Engineer: The target is cyclic pyranopterin monophosphate synthase from Treponema phagedenis.

Target sequence: MNTLTHFDERGNARMVDISNKSVTKRKAVACGKITMNNNVFEKIKNKEIEKGDVLTVAQVAGIMAAKKTSDLIPMTHPINTEKLALSFELDETEHSVIAVCEAEIYAKTGIEIEVITGVSIALITIYDMVKALDRSMVISDIKLVHKSGGKSGEYNRT

Starting minibinder: HRRASDRATRELLARLEAARRRAEDNGQEALYSVVRAMIMAAKSPDLTADDLEQIADILEENYGGQPDKLDIDEFWRALDLFKDWIAAQRR

Structure prediction before any mutation:
């Protein structure tokens, strides 16, 4: 026996009680947007860009980026996402393409950075493919929208 | 798990790189982009077979019916090679 049991002499929990991180189902959703001139927006909407379907290429790029996040962001852990989806919405009023990335995992850590990374690279891919047509495009509003699971509970952006 | 140096993967990449070069030489930008996406996916150790199937399905759904957008025969040839390789990785 030693005095380094589960409690110190004052009854306080000690470092060996770090097992509170359990494998749970965790979800995260992120979004962001790229705003452009009307001409570029209409060409993307109507699939008229010669370099290919911009949204399809951006979707693939974002999926790959989300999976590579631990290679890029030093404090993230390698994870195997169970359900990863990336999609786009078109805002005709602002001439914006909105990227939405969501994922689920059973793990001891969240996936917030992975979905944010997926959105970010998808938007950068859109920029790259059409930059010759609009040099003043703005990538903005990259943010977490929702998370659930884990001990910190649910987050929903208002 | 997929390894970039195994024979099936080397054969896939050689054929996709040839298709990428033809697309580039012929100014076929849409085909170049799609073939390049397949090459990048095949080289990524972070993608599971399920991820690769998702990517193949995305490419098929968005390009498979668009003969006006790219060389559709080259597209299907590349995609079929990619899908066959994915199936082999699962075994």
């Amino acid at each position: 026996m030693n005095t380094l049991t589960h409690f110190d002499e004052r009854g306080n929990a000690r470092m060996v009680d770090i097992s509170n991180k359990s494998v749970t189902k965790r979800k995260a959703v992120a979004c962001g947007k790229i705003t452009m001139n009307n001409n570029v927006f209409e060409k993307i909407k109507n699939k008229e860009i010669e370099k290919g379907d911009v949204l399809t290429v951006a979707q693939v790029a974002g999926i790959m980026a989300a999976k590579k996040t631990s290679d890029l962001i030093p404090m993230t852990h390698p994870i195997n996402t169970e359900k990863l989806a990336l999609s786009f919405e078109l805002d005709e009023t602002e001439h914006s393409v909105i990227a939405v990335c969501e994922a689920e995992i059973y793990a001891k850590t969240g996936i917030e950075i992975e979905v944010i990374t997926g959105v970010s690279i998808a938007l950068i891919t859109i920029y790259d493919m059409v930059k010759a047509l609009d040099r003043s495009m703005v990538i903005s509003d990259i943010k977490l929208v929702h998370k659930s699971g884990g001990k910190s509970g649910e987050y929903n952006r208002t | 798990h997929r390894r970039a140096s195994d024979r099936a993967t080397r054969e896939l990449l050689a054929r996709l790189e040839a298709a990428r070069r033809r697309a580039e030489d012929n100014g076929q930008e849409a085909l170049y982009s799609v073939v390049r996406a397949m090459i990048m996916a095949a080289k990524s150790p972070d993608l599971t077979a399920d991820d690769l199937e998702q990517i193949a399905d995305i490419l098929e759904e968005n390009y498979g019916g668009q003969p006006d957008k790219l060389d559709i025969d080259e597209f299907w040839r590349a995609l079929d090679l990619f899908k066959d390789w994915i199936a082999a990785q699962r075994r």

Analyst: All the structures and binding effects here are predicted by computation, not measured.

Engineer: Does changing the binder by A41L and T48I weaken binding?

Analyst: Yes, predicted binding falls sharply. On helix 2, leucine presses against target M64, which alanine only grazes, while loop position 48 loses its faint touch on target N80. Binder L47 also loses M64, so crowding is possible, but the two changes can't be judged separately. The starting design stays.

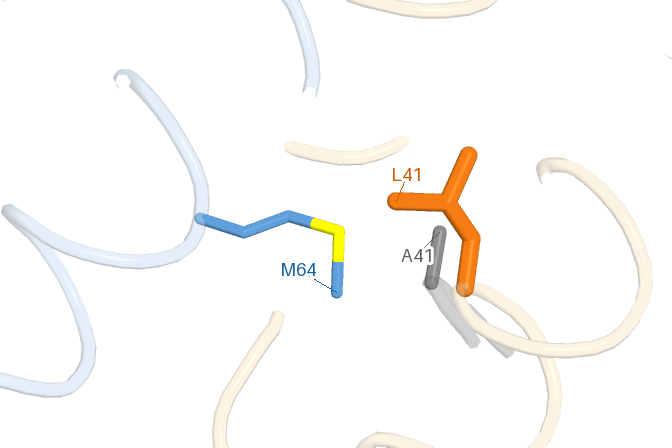
A41L beside target M64, with the old side chain in gray, the new one in orange and the target in blue. Throughout, dashed lines are the polar contacts of just the one model drawn; a bond that most other predictions lack is treated as absent in the text.

Engineer: Is the candidate with M40F and Q54F predicted to bind more strongly?

Analyst: No, it appears far weaker, and is dropped. Binder M40 rests on target M64, and binder Q54 hydrogen-bonds to the backbone of target L84. Phenylalanine's side chain cannot make that bond, but the candidate has no reliable placement to show what either ring does.

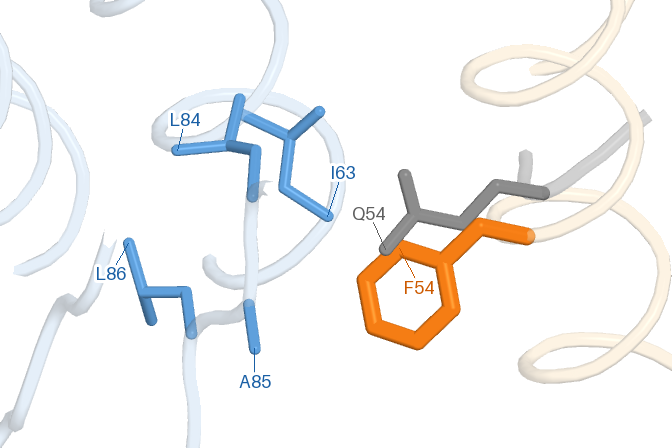
Q54F with target I63, L84, A85 and L86.

Engineer: Real talk, is H1S bad news for binding?

Analyst: No, good news: predicted binding rises, and this becomes the incumbent. Neither histidine nor serine keeps in touch with the target from this end of the chain, so the contacts don't explain the gain.

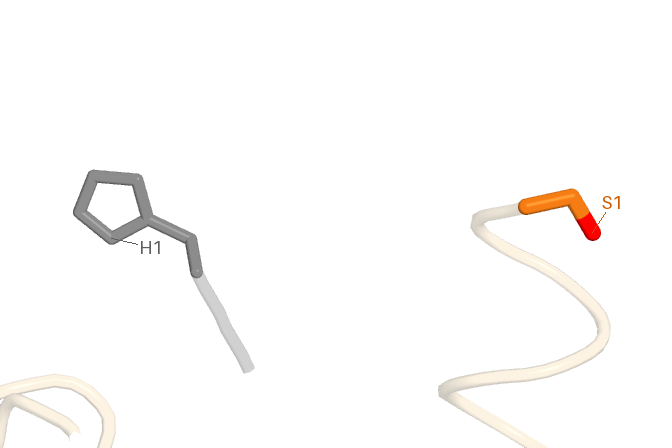
H1S, with the old binder overlaid on the new pose and no target residue near enough to draw.

Engineer: Say whether combining A37L, D46K and I58W raises binding.

Analyst: It doesn't; it lowers modelled binding greatly, so the incumbent stands. Beforehand, binder A37 skims target V60, binder D46 lies against target K67 and K68 near the like-charged D71, and binder I58 sits on target Q59. Afterwards no dependable complex emerges. Tryptophan may be too bulky, though any of the three could be responsible.

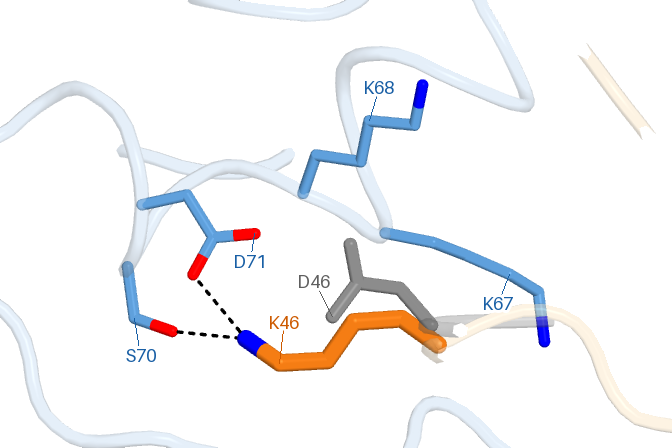
D46K with target K67, K68, S70 and D71.

Engineer: How would S33I with D46R change the binder's engagement with the target?

Analyst: It strengthens predicted engagement, and both carry forward. On helix 2, isoleucine settles against target K51 and V57, which serine only brushes. In the loop, arginine keeps the contacts with target K67 and K68 and forms a salt bridge to target D71, where aspartate puts acid beside acid. Fuller packing and better charge matching could each contribute.

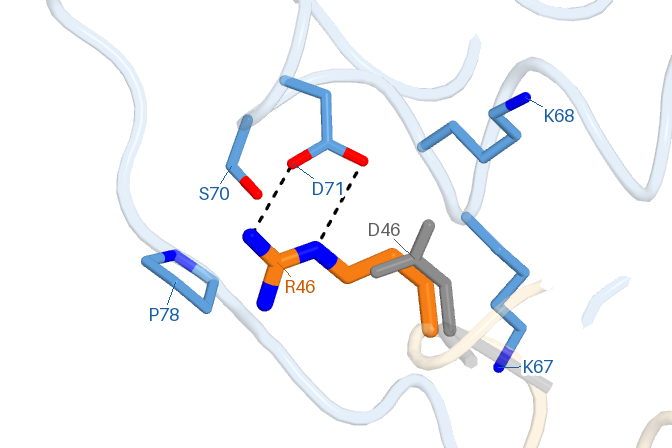
D46R with target K67, K68, S70, D71 and P78.

Engineer: Does I58M weaken binding?

Analyst: Yes, by a wide margin in the prediction, so isoleucine stays. From helix 3, methionine still meets target Q59 and V60 and even reaches I63, while binder R46 stops packing against target D71. Extra reach evidently isn't enough; the stiffer, branched isoleucine may fit this surface better.

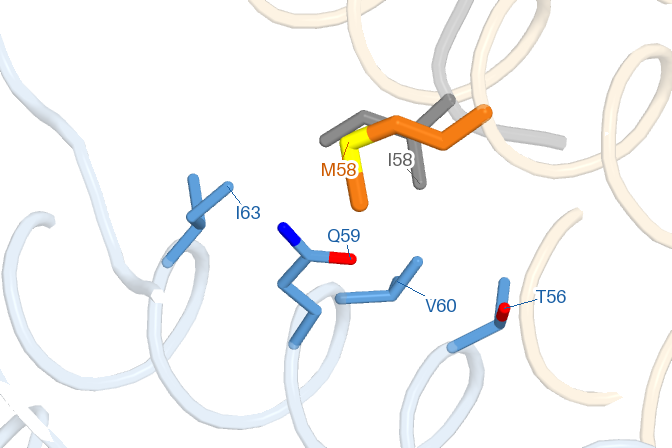
I58M with target T56, Q59, V60 and I63.

Engineer: Is the candidate with I58Q and K69R predicted to bind more strongly?

Analyst: No, it appears much weaker, and neither change is kept. Its position on the target is too uncertain for reading contacts. Glutamine puts a polar group where binder I58 covers target Q59 and V60, and arginine retains the positive charge that binder K69 holds near target K47. Lost nonpolar packing is a plausible cause.

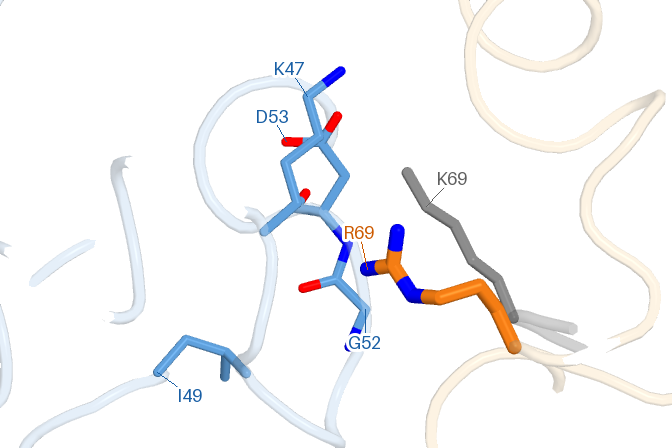
K69R with target K47, I49, G52 and D53.

Engineer: Are A30D and M40V together bad news for binding?

Analyst: Yes, computed binding suffers badly, and the incumbent holds. Aspartate hydrogen-bonds to the backbone of target G52, where alanine makes only glancing contact, and valine still touches target M64. Binder R46 loses target K68. An acid near target E50, or a shorter side chain at 40, might outweigh the new bond.

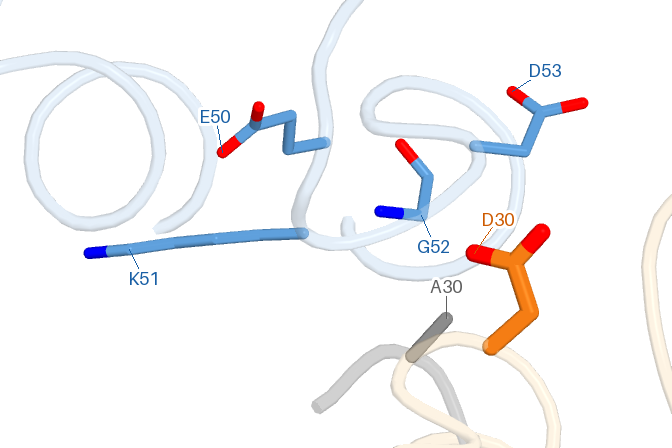
A30D with target E50, K51, G52 and D53.

Engineer: Say whether R46Y with D51N raises binding.

Analyst: It doesn't; predicted binding is about flat, so binder R46 and D51 remain. Tyrosine keeps arginine's packing and replaces the salt bridge to target D71 with a hydrogen bond. Asparagine stays against target K67 without aspartate's salt bridge, and binder Q54 picks up target I63. Neutral contacts can apparently stand in for these charge pairs.

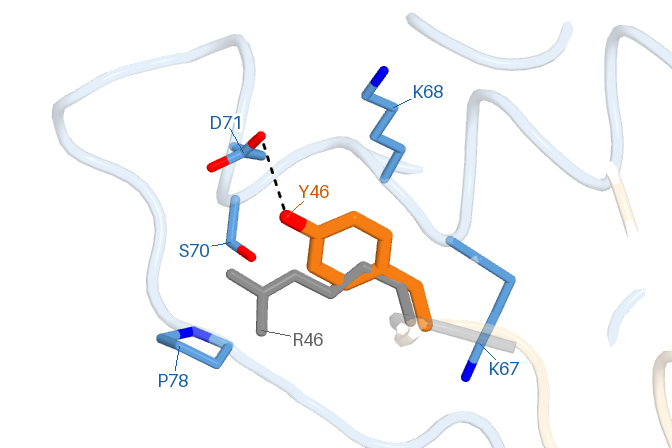
R46Y with target K67, K68, S70, D71 and P78.

Engineer: How would I55L and I58V change engagement?

Analyst: They weaken modelled engagement severely and are discarded. In the incumbent, both isoleucines bear on target V60, and binder I58 also on target Q59. The candidate finds no trustworthy docking arrangement. Both replacements are nonpolar, which suggests that shape matters as well as greasiness.

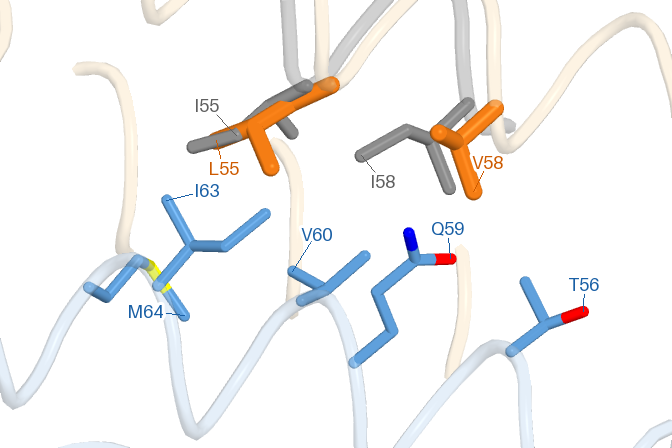
I58V and I55L with target T56, Q59, V60, I63 and M64.

Engineer: Does V35I with D68L weaken binding?

Analyst: No, it is predicted to strengthen it, giving a new incumbent. Position 35 has no lasting target contact either way. In the loop, leucine lies against target G52 and D53, where aspartate has no stable partner. That packing may help, as may removing an acid near D53, but an indirect effect of V35I can't be excluded.

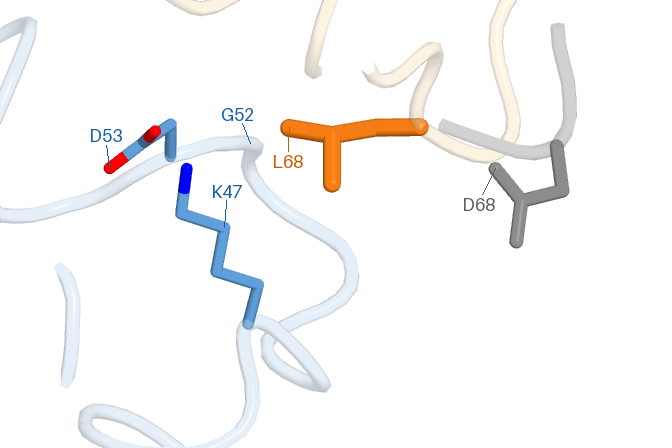
D68L with target K47, G52 and D53, the old binder overlaid on the new pose.

Engineer: Is the candidate with E29I and L47V predicted to bind more strongly?

Analyst: No, it appears comparable, and isn't adopted. Isoleucine keeps glutamate's contact with target K51 and adds E50. Valine retains target M64 but loses leucine's reach to K67. Gains and losses may cancel, or both changes may matter little.

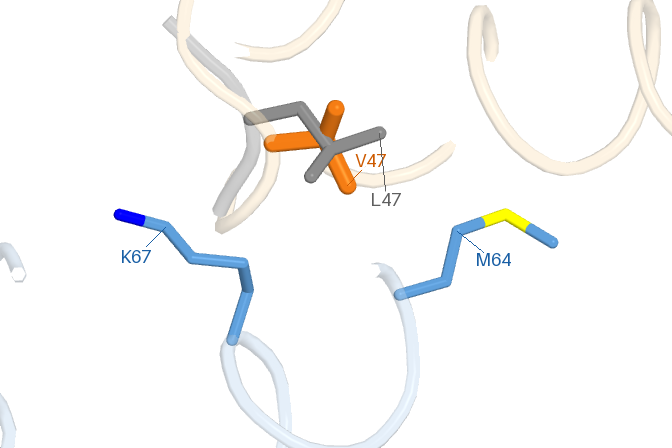
L47V with target M64 and K67.

Engineer: Is the combination of A18E, E29Q and A37L bad news?

Analyst: No, expected binding rises, and all three join the incumbent. Position 18 stays out of the interface, and glutamine at 29 keeps the contact with target K51. Leucine nestles against target V57 and V60, where alanine hardly reaches the surface. Filling that nonpolar space is a likely contributor, though it isn't isolated. The result also suggests A37L alone doesn't account for the earlier loss alongside D46K and I58W.

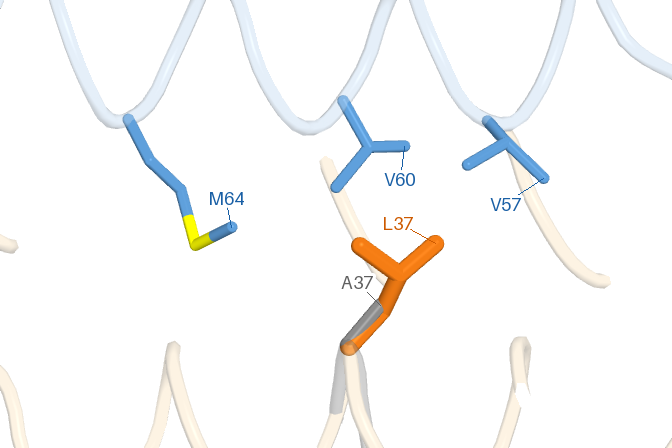
A37L with target V57, V60 and M64.

Engineer: Say whether I58T, Y63N and Q66E together raise binding.

Analyst: They don't; computed binding drops steeply, and the incumbent stays. Threonine keeps target V60 but loses Q59. Asparagine gives up tyrosine's hydrogen bond to the backbone of target D53 and most of its packing against D53 and T56. Position 66 has no settled contact before or after. Binder N62 gains a hydrogen bond to target T56, seemingly too little to compensate.

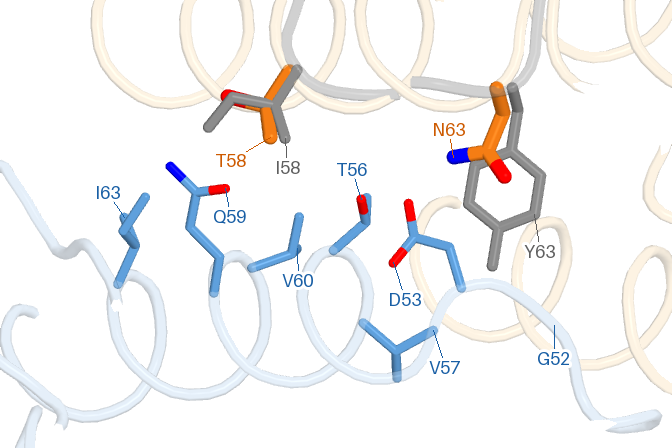
I58T and Y63N with target D53, T56, Q59, V60 and their neighbours.

Engineer: How would I58A change engagement?

Analyst: It greatly weakens predicted engagement and is rejected. Isoleucine's packing against target Q59 and V60 dwindles to light touches on T56 and Q59. Binder N62 again gains its bond to target T56, while binder R46 loses packing against target D71. Alanine probably leaves this spot underfilled.

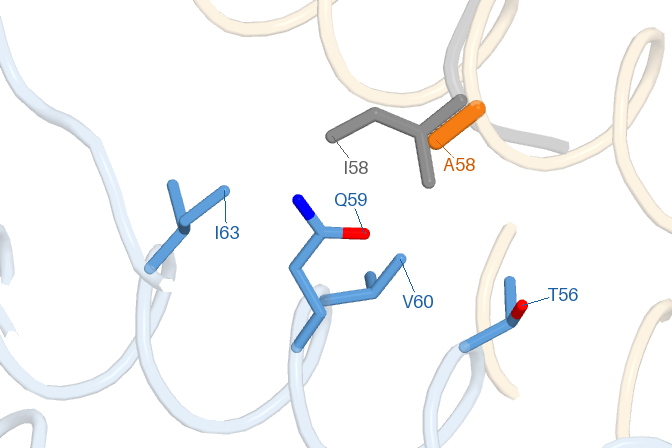
I58A with target T56, Q59, V60 and I63.

Engineer: Which design comes out best overall?

Analyst: The one carrying H1S, A18E, E29Q, S33I, V35I, A37L, D46R and D68L. It is predicted to bind far better than the start, with a confidently modelled interface.

Its sequence: SRRASDRATRELLARLEEARRRAEDNGQQALYIVIRLMIMAAKSPRLTADDLEQIADILEENYGGQPLKLDIDEFWRALDLFKDWIAAQRR

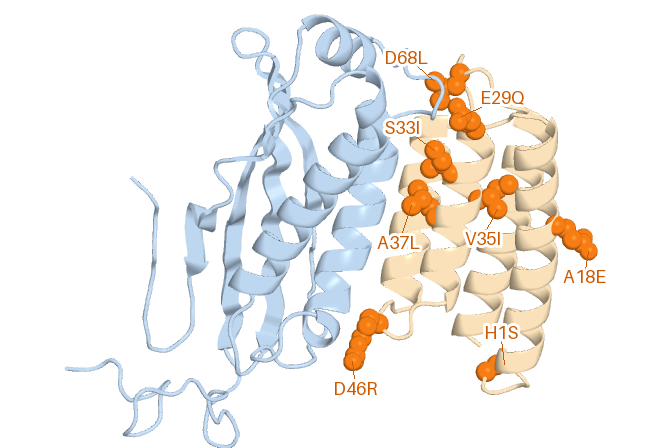
The whole final complex, with the target pale blue, the binder pale orange and side chains that differ from the start as orange spheres.

Engineer: What does this target want from a binder?

Analyst: The predictions favor well-fitted nonpolar side chains along the target helix bearing V57, V60 and M64, supplied by binder I33, L37, M40, L47, I55 and I58. The clearest preference is isoleucine at 58: methionine and alanine each cost heavily alone, and every combination replacing it also fares far worse.

Around that core, they favor a residue at binder 46 that can pack and bond with target D71, such as arginine. Binder D51 pairs with target K67, though tyrosine at 46 with asparagine at 51 does about as well. Binder Q54 and Y63 hydrogen-bond to the target backbone at L84 and D53, while binder Q29, N62 and L68 rest on target K51, T56 and G52 respectively.

The predictions argue against reshaping binder I58. With less certainty, because the changes come in groups, they also disfavor replacing binder M40, Q54, I55 or Y63, enlarging A41, or putting an acid at 30. An added contact alone is no assurance of better predicted binding.